The surface this nanobody covers on its target, a VRR-NUC domain-containing protein from Sporomusa, is a helical face of mixed hydrophobic and polar side chains, flanked by loops near the two ends of the chain. All structures and binding effects described here are predictions, and none has been measured.

Target sequence: MDNFLRIQKQPEPSETEILRGIRQYLQIHGWFVIRHHQGLGSHKGLSDLTAIRNGVTVYIEVKKPKGYQSSAQKKFQADVEVHGARYILAKGIEDIKCLCDRVG

Starting nanobody: QVQLQESGGGLVQAGGSLRLSCAASGTIGKIIIMGWYRQAPGKERELVASIILGILINYADSVKGRFTISRDNAKNTVYLQMNSLKPEDTAVYYCAVEVYSRGRGGKSYDYWGQGTQVTVSS

The two are predicted to dock like this:
């Protein structure tokens, strides 16, 4: 890996970069976005983001393209959906564009 | 309205390089995504590379390590540096942008360029 011809090398985006992109994209489109940090009082499996607009609540779990949910995250998804909230497993911007108003 | 003008296409031998440019002009809201797509004869248009909000950069697997996308925000211009070109890269390359406009009902709009031909000979 120690070749210093670096103009052709591109790192894969991190989960943090994907999350920041999703958060900003949703904020531009009028969503109020809360970023969650896990702590002692946090619900097990809590998603990375909650997005709220016009009374609609969407929980968003961010993963890299090859990532998957833990069992706690799957349980959380089931619980919020049974109570009428939406849940999205997002691996990139394309997975959340359905939440935004678009023309053409 | 937004107009997109691609340039930099042409004929090149395998192993060579080209740099595509796309300048956005006209009445412009906030450009939140800039990208390059390509379409070869008989195939569906595919994403090649995109920059989202200057934060998230995506590449198709087939071009990773060979192509680099970049943007010049002052010029509203996106570039695609294409190195180590292969005959399989032959296609019409399209610039595309997503623009968000608060003054037009707070919506996003997609705009496309007319395309520039890239031909890679063996």
């Amino acid at each position: 890996m120690d070749n210093f011809l670096r103009i052709q090398k591109q790192p894969e985006p991190s989960e943090t970069e994907i999350l920041r992109g999703i958060r900003q994209y949703l904020q531009i489109h009028g969503w109020f976005v809360i970023r969650h940090h896990q702590g002692l009082g946090s619900h097990k499996g809590l998603s990375d983001l909650t997005a709220i607009r016009n009374g609609v609540t969407v929980y968003i779990e961010v993963k890299k393209p090859k990532g998957y949910q833990s069992s706690a995250q799957k349980k959380f998804q089931a619980d919020v959906e049974v109570h009428g909230a939406r849940y999205i497993l997002a691996k990139g911007i394309e997975d959340i564009k359905c939440l935004c108003d678009r023309v053409g | 309205q937004v107009q997109l003008q691609e340039s930099g296409g042409g004929l090149v031998q395998a192993g060579g390089s080209l740099r595509l440019s796309c300048a956005a002009s006209g009445t412009i809201g906030k450009i939140i995504i800039m990208g390059w797509y390509r379409q070869a004869p008989g195939k569906e248009r595919e994403l090649v590379a995109s920059i989202i909000l200057g934060i998230l950069i995506n590449y198709a697997d087939s071009v990773k390590g060979r192509f680099t996308i970049s943007r010049d925000n002052a010029k509203n211009t996106v570039y695609l540096q294409m190195n180590s070109l292969k005959p399989e890269d032959t296609a019409v390359y399209y610039c595309a942008v997503e623009v968000y406009s608060r003054g037009r009902g707070g919506k996003s709009y997609d705009y496309w360029g007319q395309g520039t031909q890239v031909t890679v000979s063996s």

Numbering runs sequentially along each chain and follows no antibody scheme. Residues belong to the nanobody unless marked as the target's. Each variant is built on and compared with the reference, the best design so far.

Ile52Met/Leu53Trp/Asp110Met starts from the original sequence. In CDR2, Ile52 touches target Ile93 and Leu53 lies against target Gln24, Tyr25 and Ile28, while Asp110 in CDR3 forms a salt bridge with target Arg102. Predicted affinity is essentially unchanged, so the reference stays. Met52 reaches further, adding target Gly21, Gln24 and Tyr25, but Trp53 has no stable contact. Met110 trades the salt bridge for a backbone hydrogen bond with target Val103 and contact with target Gly104. Gains and losses may cancel.

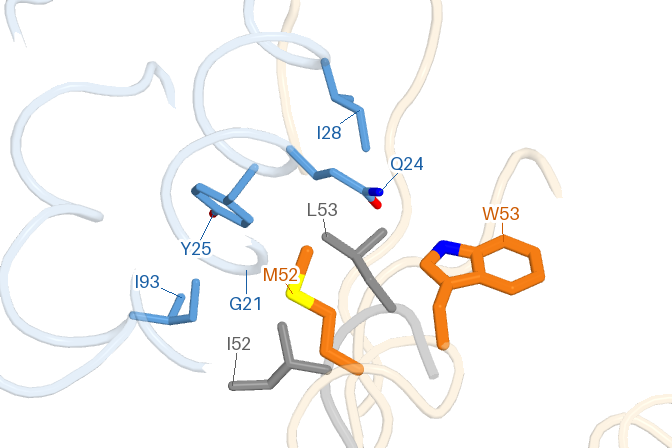
Ile52Met and Leu53Trp near target Gln24, Tyr25 and Ile93, with old side chains gray, new ones orange and target residues blue. Here and below, any dashes link polar atoms that lie close in one sampled model; the description keeps to bonds found in a majority of the models.

Glu98Phe/Ser108Trp/Tyr109Trp lies entirely in CDR3. Glu98 hydrogen-bonds to target Tyr25 and pairs with target Lys97 and Arg102. Ser108 hydrogen-bonds to target His29 and, backbone to backbone, to target Asp101 and Val103, while Tyr109 rests on that valine. The variant is predicted to bind far worse, and no reliable complex emerges. Replacing two polar partners with bulky rings plausibly removes bonds and crowds the loop.

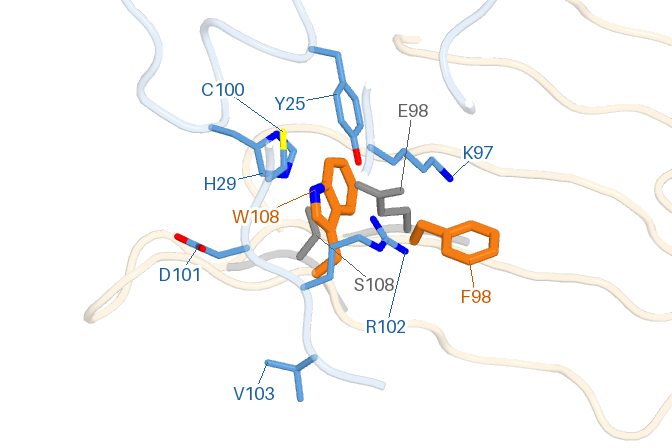
Ser108Trp and Glu98Phe overlaid on the reference pose, beside target Tyr25, His29 and Arg102.

In Ile55Thr/Tyr59His/Tyr109Asp, the original residues touch target Gln24, Gln10 and Val103, respectively. The modelled interface deteriorates. His59 and Asp109 keep their partners, but Thr55 loses its contact in CDR2, and the backbone hydrogen bond from framework Phe67 to target Gln10 disappears. Reduced hydrophobic surface is a possible cause.

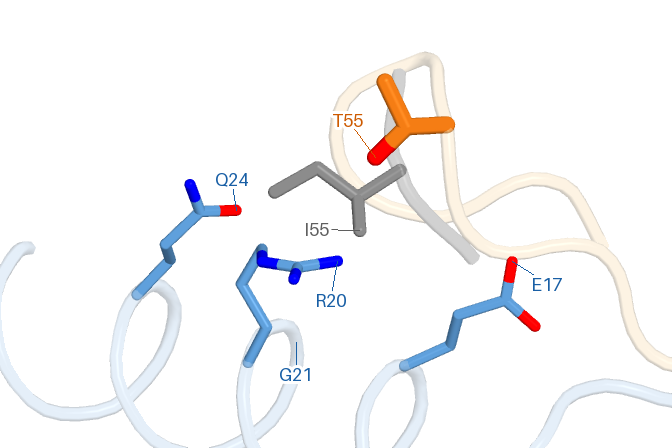
Ile55Thr beside target Glu17, Arg20 and Gln24.

Ile33Val/Ile57Met changes two lightly engaged residues: Ile33 in CDR1 grazes target Tyr25, Ile93 and Lys97, and Ile57 in CDR2 just reaches target Pro13. Predicted affinity decreases. Val33 settles against target Tyr25 while Leu53 leaves it, Met57 stays peripheral, and the Phe67 bond is lost again. These small shifts don't clearly explain the result.

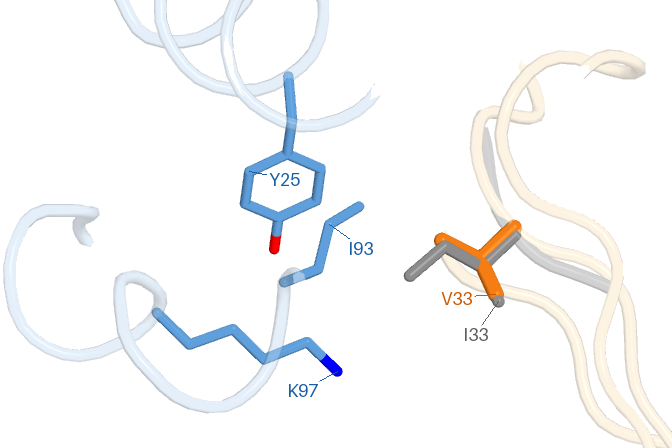
Ile33Val among target Tyr25, Ile93 and Lys97.

Ile33Tyr/Leu53Thr enlarges the same CDR1 residue and shortens the leucine lying across target Gln24, Tyr25 and Ile28. The calculation strongly disfavors it and leaves the binding geometry uncertain. Tyrosine may not fit at 33, and threonine offers the helix less nonpolar surface.

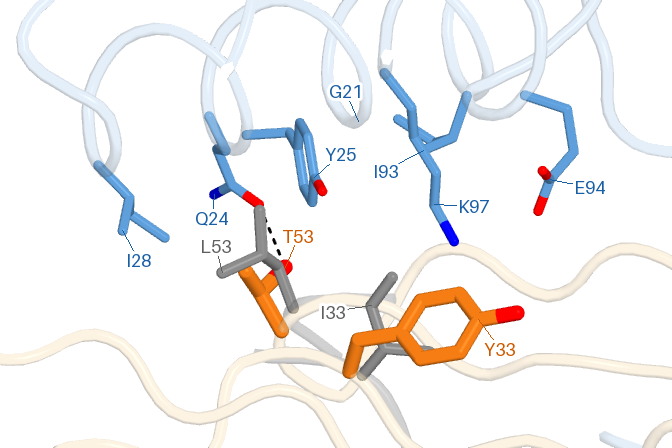
Leu53Thr and Ile33Tyr with target Tyr25, Ile28 and Ile93.

Glu98Gly/Gly106Phe removes the side chain that links target Tyr25, Lys97 and Arg102, and adds a ring where Gly106 skims target Asp101. This is predicted to impair binding severely, with no dependable placement of the nanobody. Loss of the glutamate's polar network is a likely contributor, although either glycine substitution could reshape CDR3.

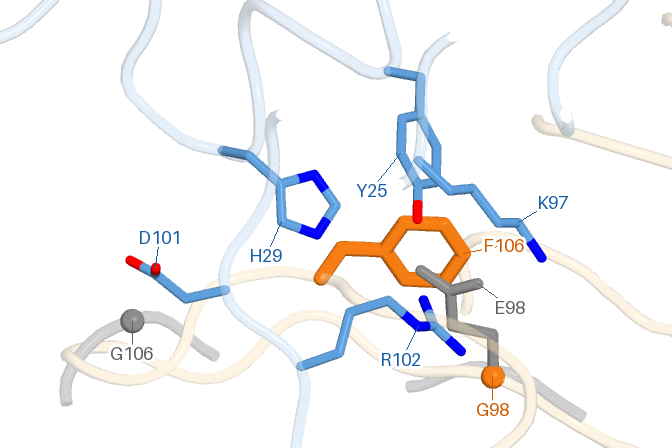
Glu98Gly and Gly106Phe superimposed on the reference pose, near target Tyr25, Asp101 and Arg102.

Next is Lys30Arg/Tyr59Ile/Tyr109Arg. Lys30 in CDR1 brushes target Ile28, and the tyrosines contact target Gln10 and Val103, respectively. The modelled interface improves, making this the reference. Arg30 remains marginal, Arg109 keeps the valine contact, and Ile59 only grazes target Gln10. That glutamine now meets Ile57 and framework Thr68, and its hydrogen bond moves from the backbone of Phe67 to that of Ile69. A smaller residue at 59 may let it settle closer to the framework, though no mutation is tested alone.

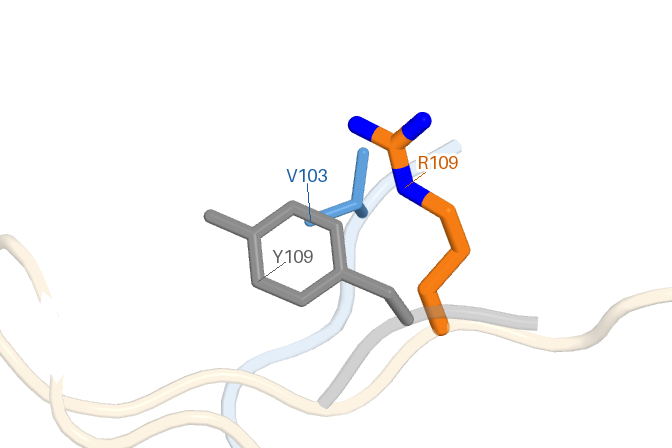
Tyr109Arg next to target Val103.

Ile33Leu/Ile57Pro/Asp110Ile alters the light contact near target Tyr25, the new contact with target Gln10 and the salt bridge to target Arg102. Predicted affinity falls sharply. With no trustworthy structure to inspect, the loss cannot be assigned among the changed branching, the stiffer backbone and the missing charge.

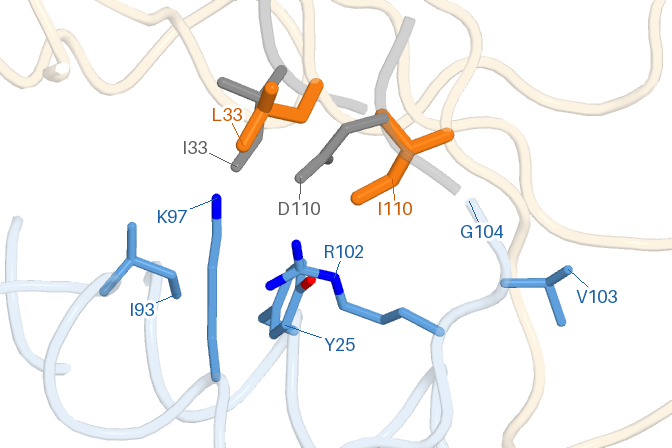
Asp110Ile and Ile33Leu with target Tyr25, Ile93 and Arg102.

Leu56Pro/Asp110His replaces the CDR2 leucine that sits against target Pro13, Glu17 and Ile18, along with the aspartate paired with target Arg102. It is predicted to bind much worse, and its orientation is unresolved. Proline probably cannot fill the leucine's space and may distort the loop.

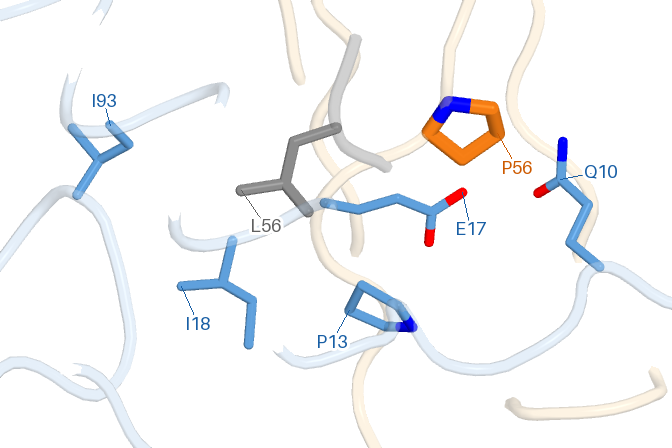
Leu56Pro placed on the reference pose, by target Pro13, Glu17 and Ile18.

Ile52Phe/Ile57Pro/Asp110Ile changes residues that contact target Ile93, Gln10 and Arg102, respectively. The calculation favors it, and all three mutations are carried forward. Phe52 spans target Gly21, Gln24, Tyr25, Ile28 and Ile93, taking over helix contacts from Leu53. Pro57 meets target Gln10 and Pro13. Ile110 lies against target Arg102 and Gly104 and forms a backbone hydrogen bond with target Val103.

The comparison with Ile33Leu/Ile57Pro/Asp110Ile is useful because the two share a parent and two mutations. Their difference comes from gaining Phe52, keeping Ile33, or both. A broad ring seems well suited to the space beside target Gly21, which has no side chain.

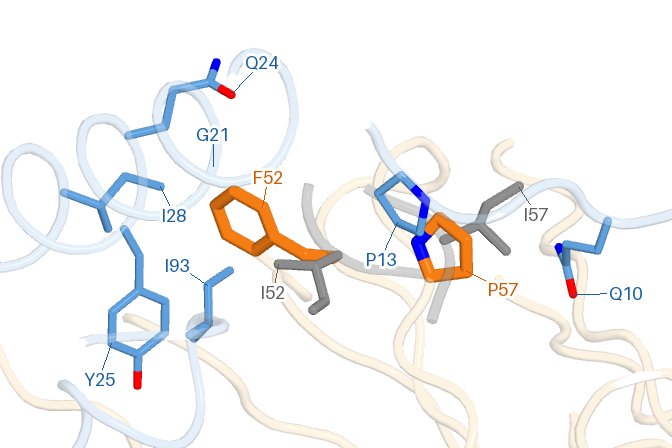
Ile52Phe and Ile57Pro with target Gln10, Pro13, Gly21 and Tyr25.

In Ile33Gln/Ser108Arg/Ile110Asn, polar groups replace the isoleucines now resting on target Tyr25 and on target Arg102 and Gly104, and arginine replaces the serine bonded to target His29. The modelled interface deteriorates badly, leaving no credible arrangement. Arginine could be both too large and unfavorably close to target Arg102.

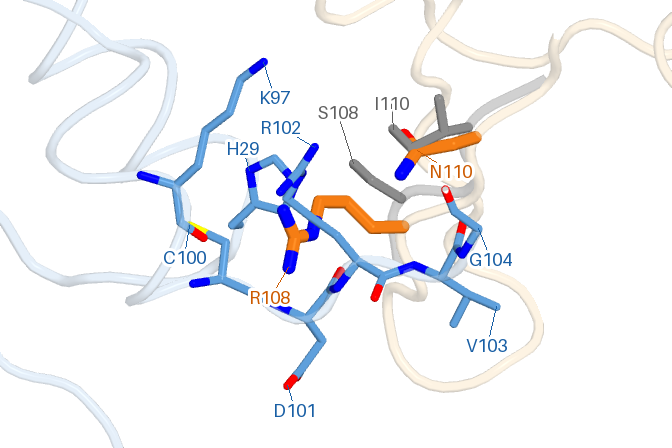
Ser108Arg and Ile110Asn overlaid on the reference pose, beside target His29, Arg102 and Val103.

Ile32Ser/Phe52Ile/Ile110Asp shrinks a CDR1 residue touching target Tyr25 and Ile28, and reverts both the helix-spanning ring and the isoleucine on the target's C-terminal loop. Predicted affinity decreases greatly. Ser32 keeps its neighbors and Asp110 regains its salt bridge, but Ile52 reaches only target Ile93, and Tyr100 loses its hydrogen bond to the backbone of target Ile28. The restored charge pair apparently cannot make up for thinner hydrophobic packing.

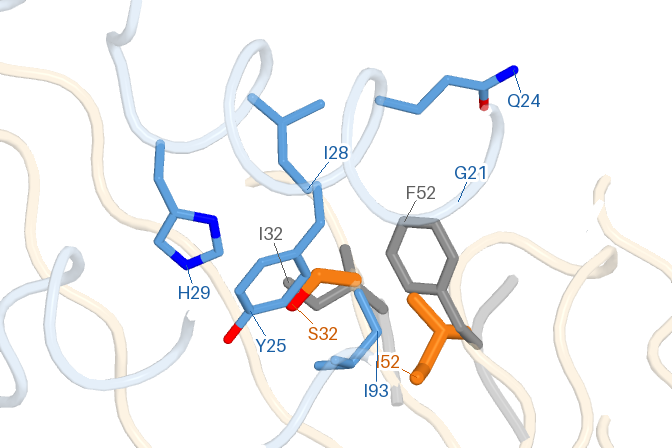
Phe52Ile and Ile32Ser near target Tyr25, Ile28 and Ile93.

Pro57Gly/Tyr100His/Ser108Glu affects the proline on target Gln10 and Pro13, the CDR3 tyrosine on target Ile28 and His29, and the serine bonded to that histidine. It is heavily disfavored by the calculation, which finds no convincing binding mode. Glycine may loosen CDR2, histidine may fall short of the tyrosine's hydrogen bond, and glutamate brings bulk and negative charge near target Asp101.

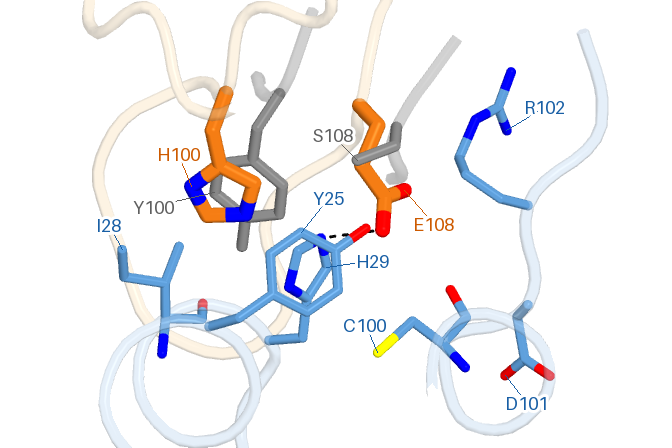
Ser108Glu and Tyr100His beside target Ile28, His29 and Asp101.

Ile32Asn/Pro57Lys/Glu98Phe replaces two residues that contact target Tyr25, plus the proline against target Gln10 and Pro13. Predicted binding is far weaker, and the new contacts cannot be read reliably. As in the earlier mutations of Glu98, losing its hydrogen bond and salt bridge is a plausible cause, but again other changes accompany it.

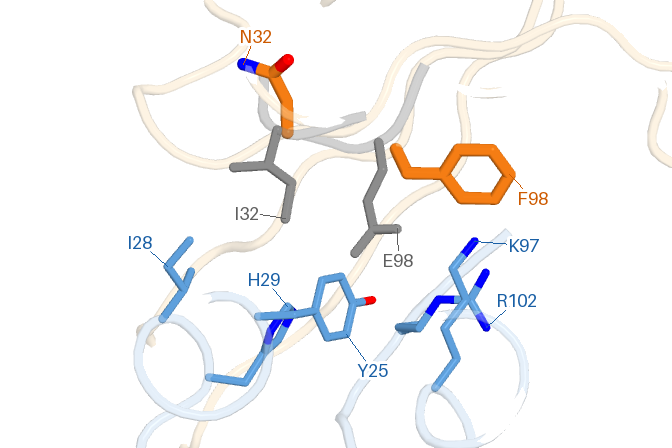
Glu98Phe and Ile32Asn superimposed on the reference pose, with target Tyr25, Ile28 and Arg102.

Leu56Tyr/Ser108Ile enlarges the leucine nestled among target Pro13, Glu17, Ile18 and Ile93, and the serine between target His29 and the target's C-terminal loop. The pair is predicted to impair binding greatly, yielding no well-defined complex. Both sites may be short of room, and isoleucine has no hydroxyl to offer the histidine.

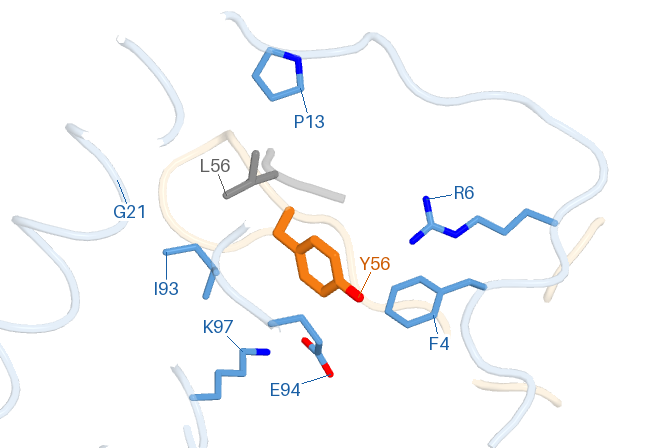
Leu56Tyr near target Pro13, Gly21 and Ile93.

With Ser50Arg/Pro57Leu/Ile110Val, a CDR2 serine lacking any persistent contact changes alongside the proline on target Gln10 and Pro13 and the isoleucine on target Arg102 and Gly104. Predicted affinity drops steeply, and the nanobody's position is uncertain. A long, charged arginine may intrude where serine fits unnoticed, or the loop may miss proline's rigidity.

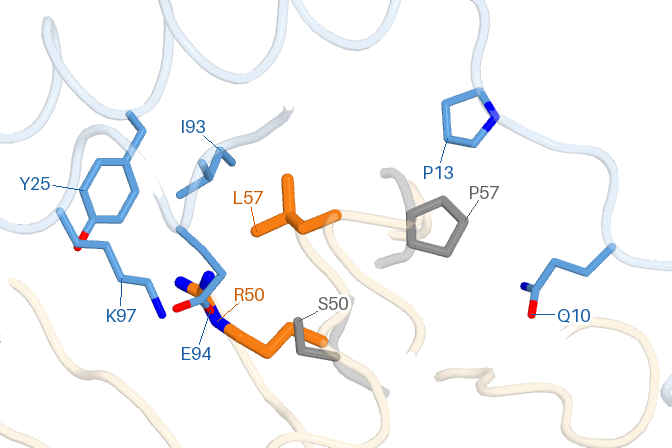
Pro57Leu and Ser50Arg placed on the reference pose, near target Gln10, Pro13 and Ile93.

In Ile59Met/Lys107His/Ser108Tyr, the old residues touch target Gln10, skim target Asp101 and hydrogen-bond to target His29, respectively. This variant is predicted to bind far worse, with no settled geometry. Crowding at 108 would fit every larger residue tried there, although none is tested alone.

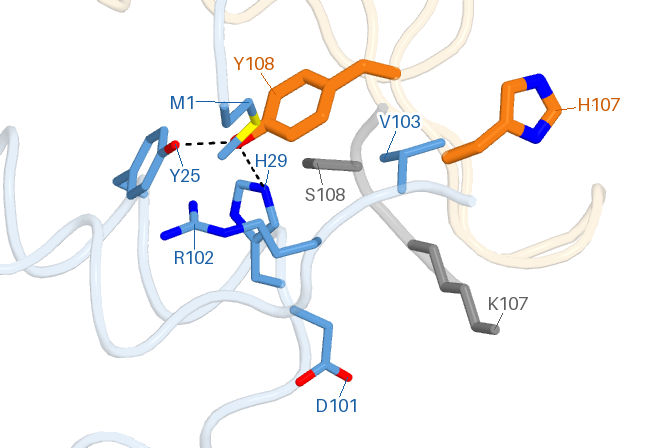
Ser108Tyr and Lys107His beside target His29, Asp101 and Val103.

Ile55Arg/Arg109Trp replaces an isoleucine that now hardly reaches target Gln24 and an arginine lying on target Val103. Predicted affinity increases, and the variant becomes the reference. Arg55 hydrogen-bonds to the glutamine, while Trp109 maintains the valine contact. Either a long hydrogen-bond donor or a broader nonpolar surface could account for the gain. Since Trp109 is accommodated here, the earlier loss with Glu98Phe/Ser108Trp/Tyr109Trp more likely stems from the other two mutations.

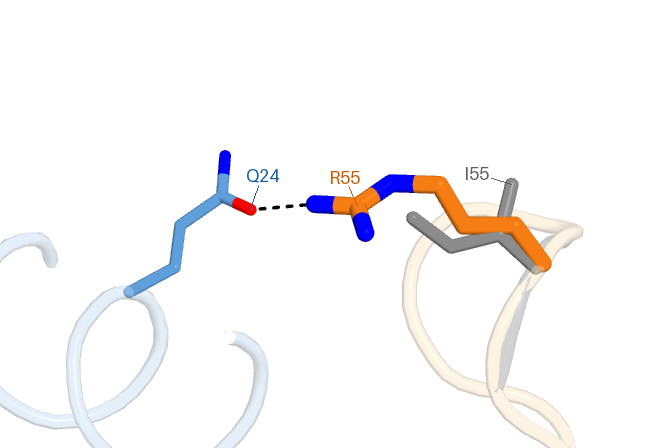
Ile55Arg next to target Gln24.

That design is the best overall and is predicted to bind far better than the start. It carries Lys30Arg/Ile52Phe/Ile55Arg/Ile57Pro/Tyr59Ile/Tyr109Trp/Asp110Ile.

Final nanobody: QVQLQESGGGLVQAGGSLRLSCAASGTIGRIIIMGWYRQAPGKERELVASIFLGRLPNIADSVKGRFTISRDNAKNTVYLQMNSLKPEDTAVYYCAVEVYSRGRGGKSWIYWGQGTQVTVSS

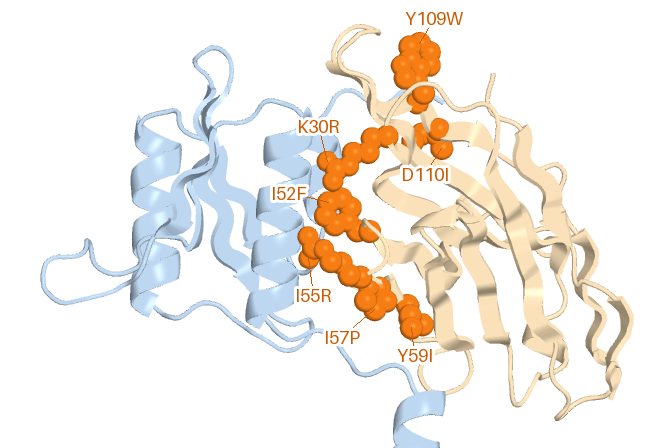
The final complex, with the target pale blue, the nanobody pale orange and side chains that differ from the start as orange spheres.

On this target, the predictions favor hydrophobic coverage of the helical face, edged with well-placed polar groups. Phe52, Ile32 and Ile33 gather around target Tyr25, Tyr100 covers target Ile28 and His29, and Leu56 fits against target Pro13 and Ile18. The favored designs all keep Glu98, bonded to target Tyr25 and Arg102, and the small Ser108, whose hydroxyl meets target His29 while its backbone pairs with the target's C-terminal loop.

At the edges, the best combination has a long hydrogen-bond donor at 55, proline at 57 and isoleucine at 59 near target Gln10, and nonpolar side chains at 109 and 110, where the original salt bridge appears dispensable. The calculations disfavor variants that enlarge 108, remove the acid at 98, make 32 polar, replace Ile33 or Leu56, or put arginine at 50. Because every variant combines mutations, these preferences are better supported as combinations than as rules for single positions.